Binder mutations against a DUF4279 protein

The target is a DUF4279 domain-containing protein from Bacteroidota.

Target sequence: MNKTLSHSYVYFALQGDDFDPNEVTIALGIEPTDSWKKGDKGRYIPNQKFASWMWSTGKGKESIFLEKLVEEVIDKFGDKVEVINKLKYDYQLTSVLEIVMYIDVNTEESTPALGHNLKTIEFLYQTQTVTDVDIYRYDSAETEE

Starting minibinder: GAEKLSLTPKPGQHEPLTKARRKEIKSYLEKNPEGRSINLVLGDDVHEWLLEPEDLDNEENVEELLAKFAYLINYSAQKAQQ

Predicted structure:
């Protein structure tokens, strides 16, 4: 159980300086997968520098289906555009759609494909949401030391 | 003040915690049992991380650290655009 396999996940996050993430939960009617306030102690960070509210998919081992992970997020938030924009205005928040990939360079699996359909683009534009992609490549062959 | 170990992603790579890098960080933490921290350098921003040597032996912990990197990178980029 200690081997990392190629996988991906996608999250939507609202971030700001000093807002209370519980207000976001109440307004959206959606429980976050993770949240914190500015100043909270994290496991590895002594004091959080800003507040965050986020909802993430589970990890998809079949990372070539990134469009399905993105669709999961868009379906979750797609009827919340007005609420999201009100929250962003009221609390001075920014929003992001983040795509995270973990890719083992020693696998024969194809590199994941990524694109955005018009439904996703419409949501991102309507909410002024920035998209970002983090790709973590690792080399499982380095374990032989 | 003791010099802190700094972590800066290499150009064209988004692999701040390779296994070789984890060994280097673990060795640093073992030699510096007081004030166990490293700096993550993201452009002009420096973020302090509090780690124990064993945090780097568990792949689940490493993935959690990488998730926090993504959070910090994204927020810093959005903040710079405003």

All structures and outcomes here are predicted by a model, and none comes from an experiment.

Candidate 1. Q: Binder Leu50, on the second strand, hydrogen-bonds backbone to backbone with target Tyr44 and rests against Pro46, while binder Asn61, on the third helix, grazes target Arg43 and Tyr44. What follows from Leu50 to Phe with Asn61 to Glu? A: The candidate ranks lower, leaving the starting design as the incumbent. It has no reliable modelled placement, and neither mutation can be singled out.

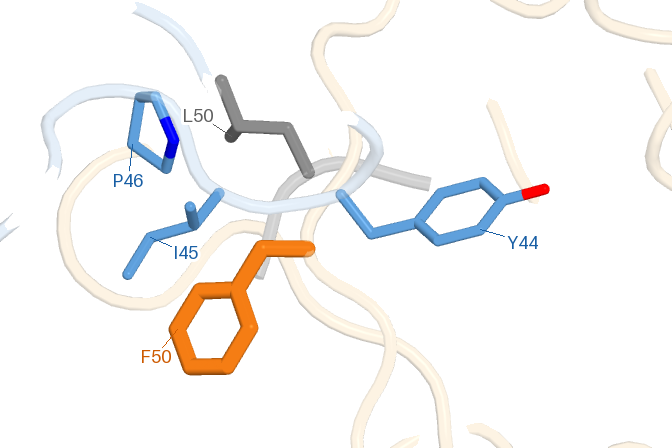
Leu50 to Phe beside target Tyr44, Ile45 and Pro46, with the old side chain gray, the new one orange and target residues blue. Only one of the repeated predictions is pictured each time, with dashes for its possible hydrogen bonds; the description keeps to bonds found in a majority of the models.

Candidate 2. Q: What about Leu66 to Ile, where the binder's third helix lies against target Tyr102 and Tyr136 and makes a backbone hydrogen bond to the latter? A: Predicted affinity falls, and the binding geometry becomes uncertain. Isoleucine branches closer to the backbone, which may suit both the helix and these tyrosines less well.

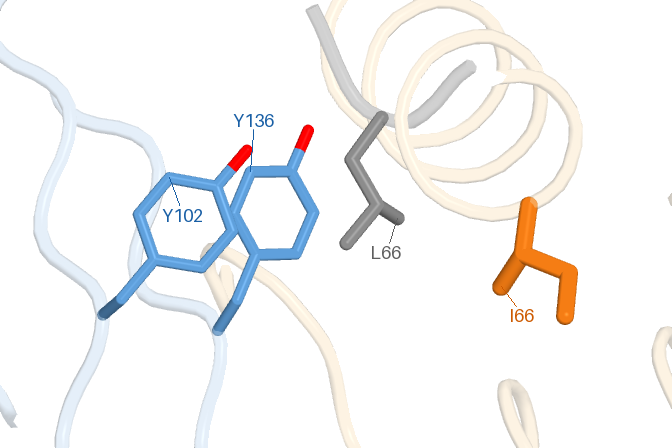
Leu66 to Ile, overlaid on the earlier pose, with target Tyr102 and Tyr136.

Candidate 3. Q: Farther along that helix, binder Tyr75 covers target Gln15, Gly16 and Phe50. How does Tyr75 to Arg fare? A: Computed binding goes down. No dependable pose emerges, but a flexible, charged chain is plausibly a poor substitute for a flat ring on this patch.

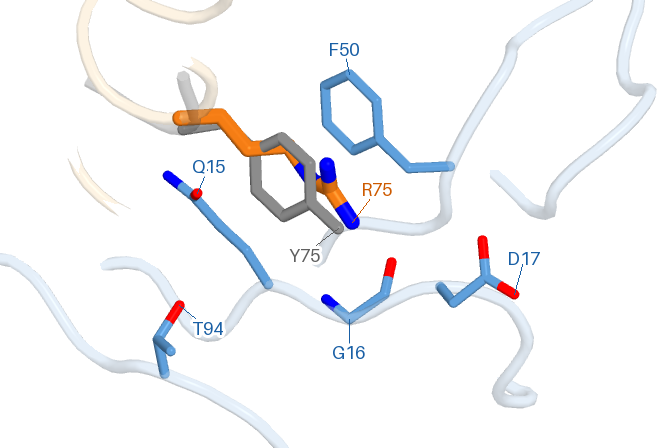
Tyr75 to Arg near target Gln15, Gly16, Asp17 and Phe50.

Candidate 4. Q: Binder Glu48, on the second strand, only brushes target Tyr44, Ile45 and Pro46. What does Glu48 to Arg do? A: It brings a predicted loss and an unsettled pose. Those faint contacts do not explain it, though a positive charge may be unwelcome near a target loop bearing Arg43 and Lys49.

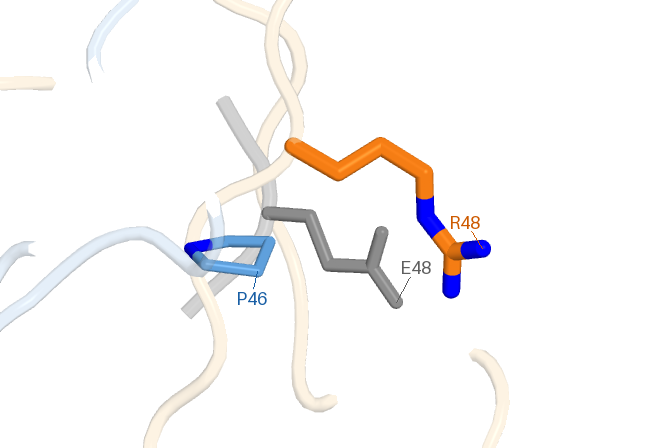
Glu48 to Arg beside target Pro46.

Candidate 5. Q: On the binder's third helix, Glu63 hydrogen-bonds to target His7 and Tyr102 and forms a salt bridge with Lys59, while binder Tyr71 leans on target Trp36 and Met54. What comes of Glu63 to Tyr with Tyr71 to Lys? A: Predicted affinity is lower, and the binder cannot be placed with confidence. Losing either the charge pair or the aromatic packing could be responsible.

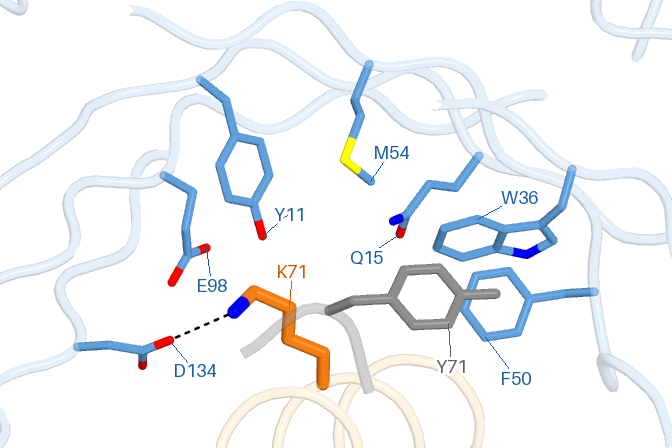
Tyr71 to Lys among target residues including Tyr11, Trp36 and Met54.

Candidate 6. Q: Binder Lys23, on the first helix, has no lasting target contact, and binder Glu59, on the third, hardly reaches target Thr4. How do Lys23 to Tyr and Glu59 to Leu compare with the incumbent? A: Together they rank lower. There is no trustworthy pose, and the old contacts offer no explanation.

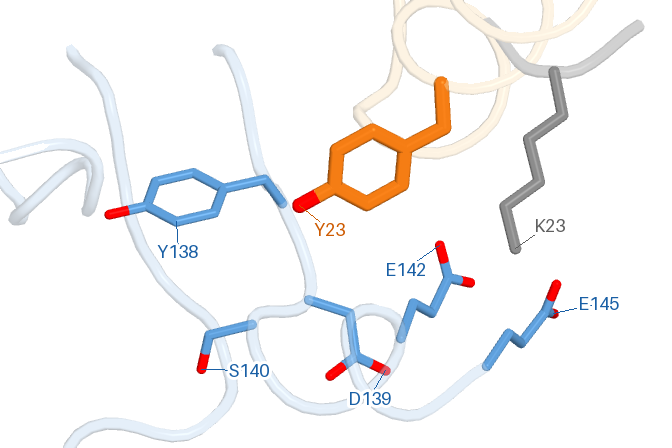
Lys23 to Tyr, overlaid on the earlier pose, with target Tyr138, Asp139 and Glu142.

Candidate 7. Q: On the third helix, binder Lys68 forms a salt bridge with target Asp34, and binder Ala70 skims target Asp134 and Tyr136. What happens with Lys68 to Thr and Ala70 to Arg? A: Predicted affinity rises sharply, making this the incumbent. Thr68 settles against target Ile45. Arg70 hydrogen-bonds to target Tyr9, Tyr11 and Tyr136, lies across Val100 and forms salt bridges with Glu98 and Asp134. Elsewhere, binder Tyr75 gains a hydrogen bond to target Asp17, while binder Glu63 loses its salt bridge. A long, positive side chain seems well matched to this acidic, tyrosine-lined sheet, though the two mutations share the credit.

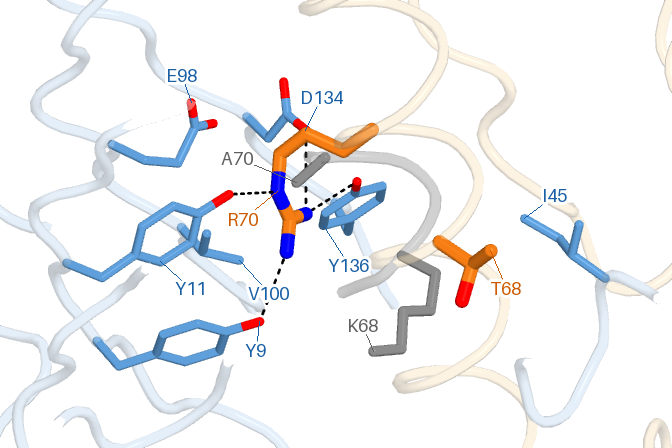
Ala70 to Arg and Lys68 to Thr with target Tyr9, Tyr11, Ile45, Glu98 and Asp134.

Candidate 8. Q: With Thr68 and Arg70 carried forward, binder Glu48 still only brushes target Tyr44, Ile45 and Pro46. What is the effect of Glu48 to Gln? A: Computed binding goes down. Gln48 keeps just a faint touch on target Pro46. Since arginine and glutamine both lose here, the negative charge itself may matter.

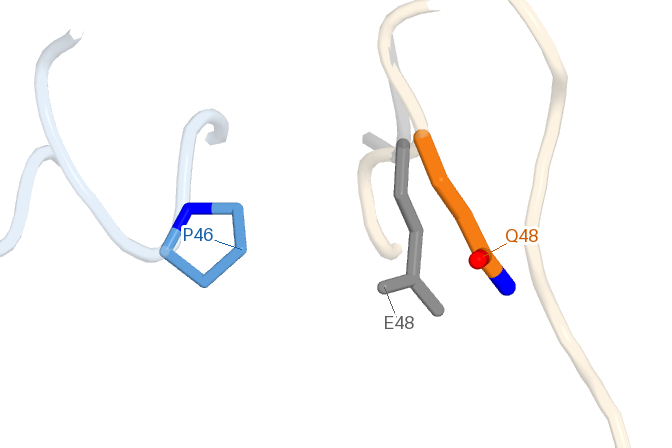
Glu48 to Gln beside target Pro46.

Candidate 9. Q: Binder Pro16, in a loop, lacks steady target contacts, whereas binder Tyr75 covers target Gln15, Gly16 and Phe50 and hydrogen-bonds to Asp17. Where do Pro16 to Tyr and Tyr75 to Gln lead? A: To a large predicted loss. Tyr16 meets target Tyr136 and bonds to the backbone of Arg137 and Tyr138, but Gln75 retains only target Phe50. Binder Asn74 and Lys79 also lose their links to target Asp132 and Asp17, respectively. Removing the ring at 75 probably outweighs the new loop contacts, in keeping with the arginine result, although it is not isolated here.

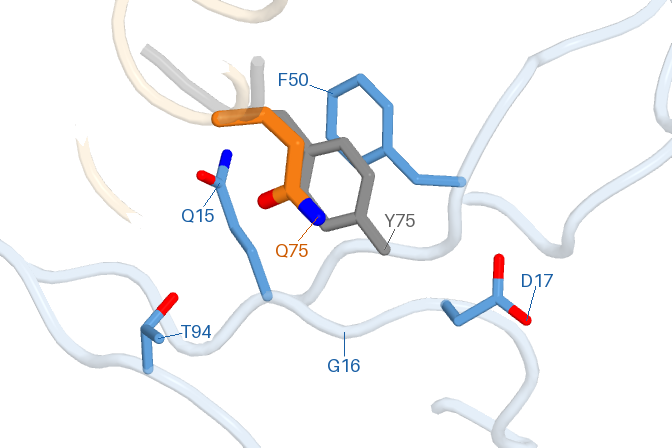
Tyr75 to Gln near target Gln15, Gly16, Asp17 and Phe50.

Candidate 10. Q: Binder loop residue Glu15 grazes target Tyr136, and binder Asn74, on the third helix, hydrogen-bonds to target Glu98 and Asp132. How does Glu15 to Arg with Asn74 to Tyr rank? A: Far lower, with no reliable pose. A bulky ring may not fit where the small amide meets two acids, but the loop mutation could also contribute.

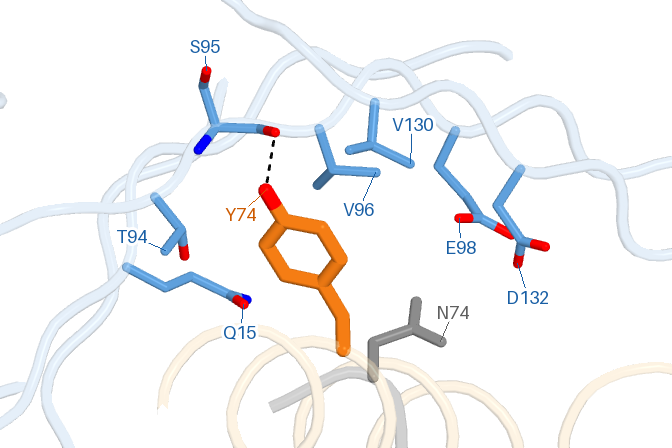
Asn74 to Tyr with target Val96, Glu98, Val130 and Asp132.

Candidate 11. Q: Binder Trp49, on the second strand, presses against target Tyr44 and Ile45. What does Trp49 to Val bring? A: A predicted gain, and Val49 joins the incumbent. Valine only lightly touches the same two residues, so contacts do not explain the result. Its preference for strands may help, or its smaller size may ease crowding against the target loop.

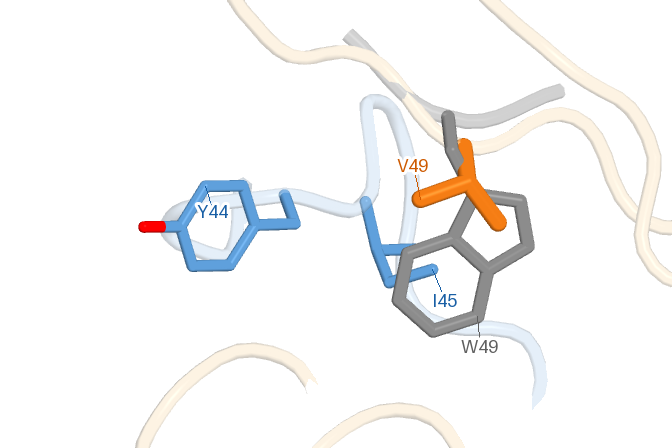
Trp49 to Val beside target Tyr44 and Ile45.

Candidate 12. Q: Binder Tyr71 now sits against target Tyr11, Trp36 and Met54. What about Tyr71 to His? A: Predicted affinity is essentially unchanged, and the incumbent keeps tyrosine. Histidine touches the same three residues, suggesting that either flat ring serves this largely nonpolar patch.

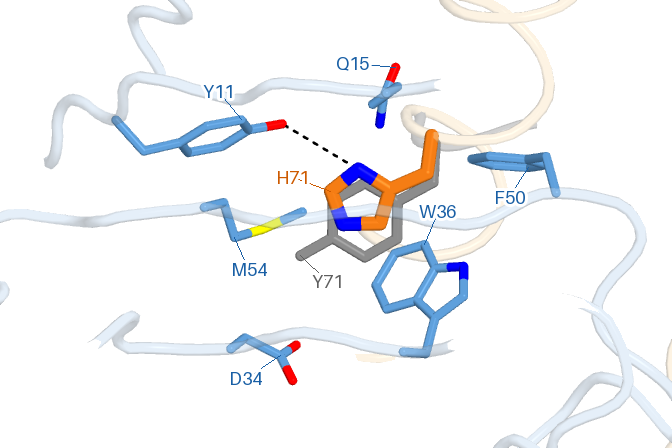
Tyr71 to His with target Tyr11, Trp36 and Met54.

Candidate 13. Q: Binder His14, in a loop, hydrogen-bonds to target Asp132 and Asp134, while binder Leu50 still holds target Tyr44 by the backbone and touches Pro46. How do His14 to Tyr and Leu50 to Ala fare? A: Computed binding goes up, and both pass into the incumbent. Tyr14 lies against both aspartates and keeps the bond to Asp132, while Ala50 preserves leucine's contacts. Binder Glu48 closes on target Pro46, though binder Arg70 loses its salt bridge to target Glu98 and its hydrogen bond to Tyr136. Broader packing at 14, less bulk at 50, or both may account for the gain.

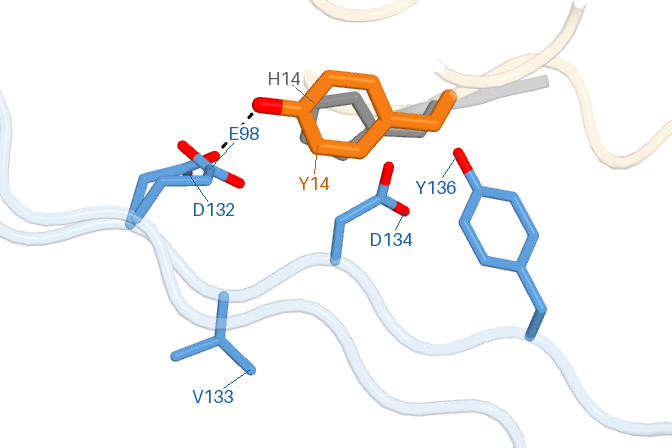
His14 to Tyr near target Asp132, Val133 and Asp134.

Candidate 14. Q: Binder Ala50 pairs with the backbone of target Tyr44 and touches Pro46. What follows from Ala50 to Glu? A: Predicted affinity falls steeply. Glu50 keeps both contacts and even adds a salt bridge to target Lys41, but distant contacts rearrange. Binder Arg70 regains its bridge to target Glu98, binder Tyr71 trades target Tyr11 for Gln48 and Phe50, and binder Tyr14 and Lys19 lose contacts with target Asp132 and Glu142, respectively. The new charge pair may tug the binder out of its better fit.

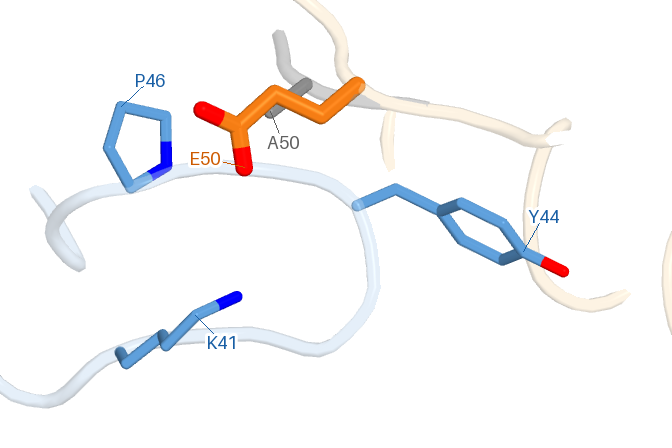
Ala50 to Glu with target Lys41, Tyr44 and Pro46.

Candidate 15. Q: Binder Glu64, on the third helix, nestles against target Arg43 and Tyr44. How does Glu64 to Tyr compare? A: It ranks far lower. The binder shifts, Tyr64 finds no stable partner, and binder Leu66 comes away from target Tyr102. Glutamate's charge and slimmer shape probably suit the spot beside Arg43 better than a neutral ring does.

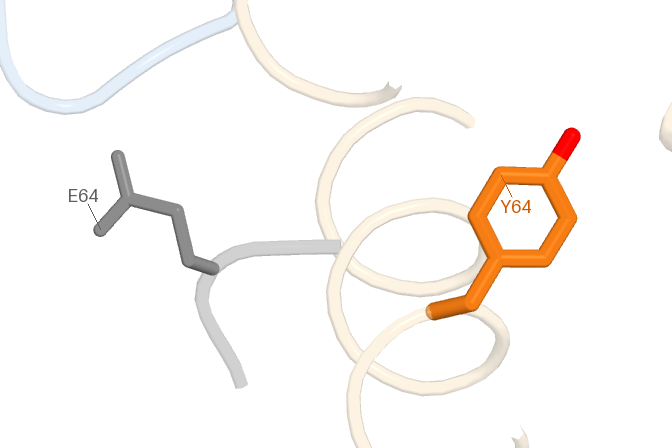
Glu64 to Tyr, with the old binder overlaid on the new pose and no target residue near enough to draw.

Candidate 16. Q: Binder Lys19, on the first helix, forms a salt bridge with target Glu142, and binder Leu65, on the third, contacts target Tyr44. What results from Lys19 to His with Leu65 to Phe? A: Predicted affinity is lower. His19 scarcely reaches Glu142. Phe65 stays on Tyr44, joined by binder Val49 and Thr68, while binder Tyr75 leaves target Gln15. The lost salt bridge is a plausible cause, but so is the added bulk at 65.

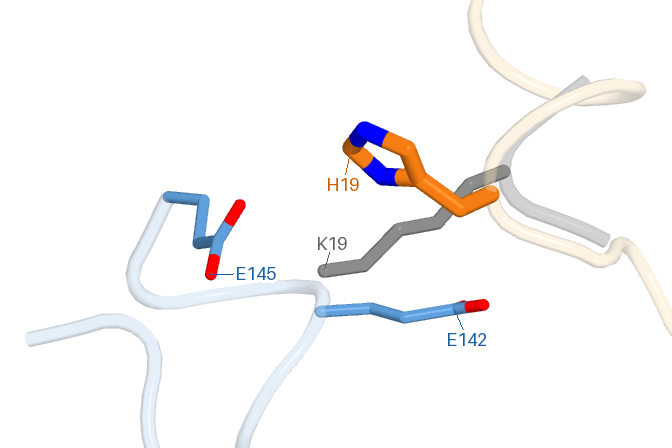
Lys19 to His near target Glu142 and Glu145.

Candidate 17. Q: Binder Val49 skims target Tyr44 and Ile45, while binder Arg70 hydrogen-bonds to target Tyr9 and Tyr11, lies over Glu98 and Val100 and pairs with Asp134. What do Val49 to Leu and Arg70 to Met do? A: They give a predicted loss. Leu49 rests on target Ile45, and Met70 covers much the same surface as arginine without its hydrogen bonds or salt bridge. Binder Tyr14, Lys19 and Glu48 each lose a contact too. Filling the space at 70 is probably not enough, although the larger residue at 49 may share the blame.

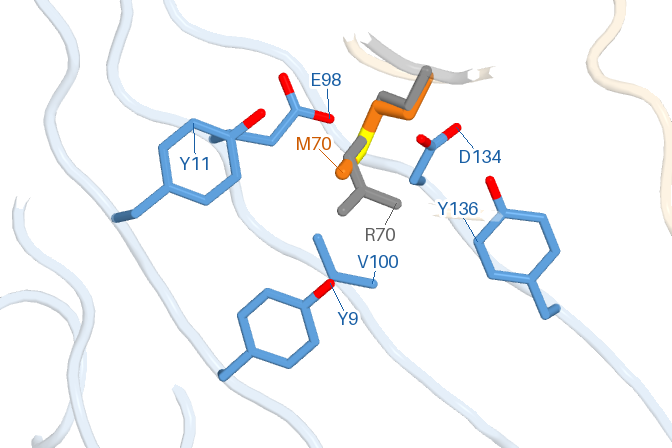
Arg70 to Met with target Tyr9, Tyr11, Glu98, Val100 and Asp134.

The best design overall is candidate 13, which ranks far higher than the start and has a confidently predicted interface. It carries His14 to Tyr, Trp49 to Val, Leu50 to Ala, Lys68 to Thr and Ala70 to Arg.

Final sequence: GAEKLSLTPKPGQYEPLTKARRKEIKSYLEKNPEGRSINLVLGDDVHEVALEPEDLDNEENVEELLATFRYLINYSAQKAQQ

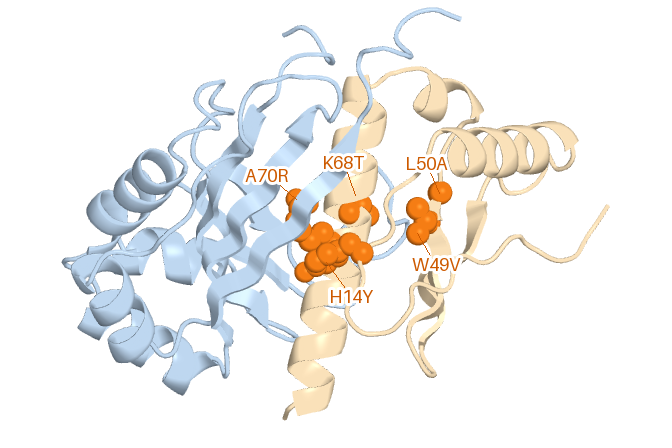
The final complex, with the target pale blue, the binder pale orange and side chains that differ from the start as orange spheres.

The predictions favor a binder whose third helix carries most of the interface. They favor arginine at 70, facing target Tyr9, Tyr11 and Asp134, together with threonine at 68 against target Ile45. Along that helix they prefer leucine at 66 against target Tyr102 and Tyr136, tyrosine or histidine at 71 over target Trp36 and Met54, and tyrosine at 75 to reach both target Phe50 and Asp17.

Beside the target loop from Arg43 to Pro46, the favored binder has glutamates at 48 and 64, valine at 49 and a backbone hydrogen bond from position 50, where alanine does well in combination with tyrosine at 14. Paired mutations suggest, less firmly, keeping binder Lys19 and Glu63 for their salt bridges and a small polar residue at 74. The predictions argue against isoleucine at 66, tyrosine at 64, glutamate at 50, and removing the charge at 48 or the ring at 75. An added contact is no assurance of a predicted gain when established ones are disturbed.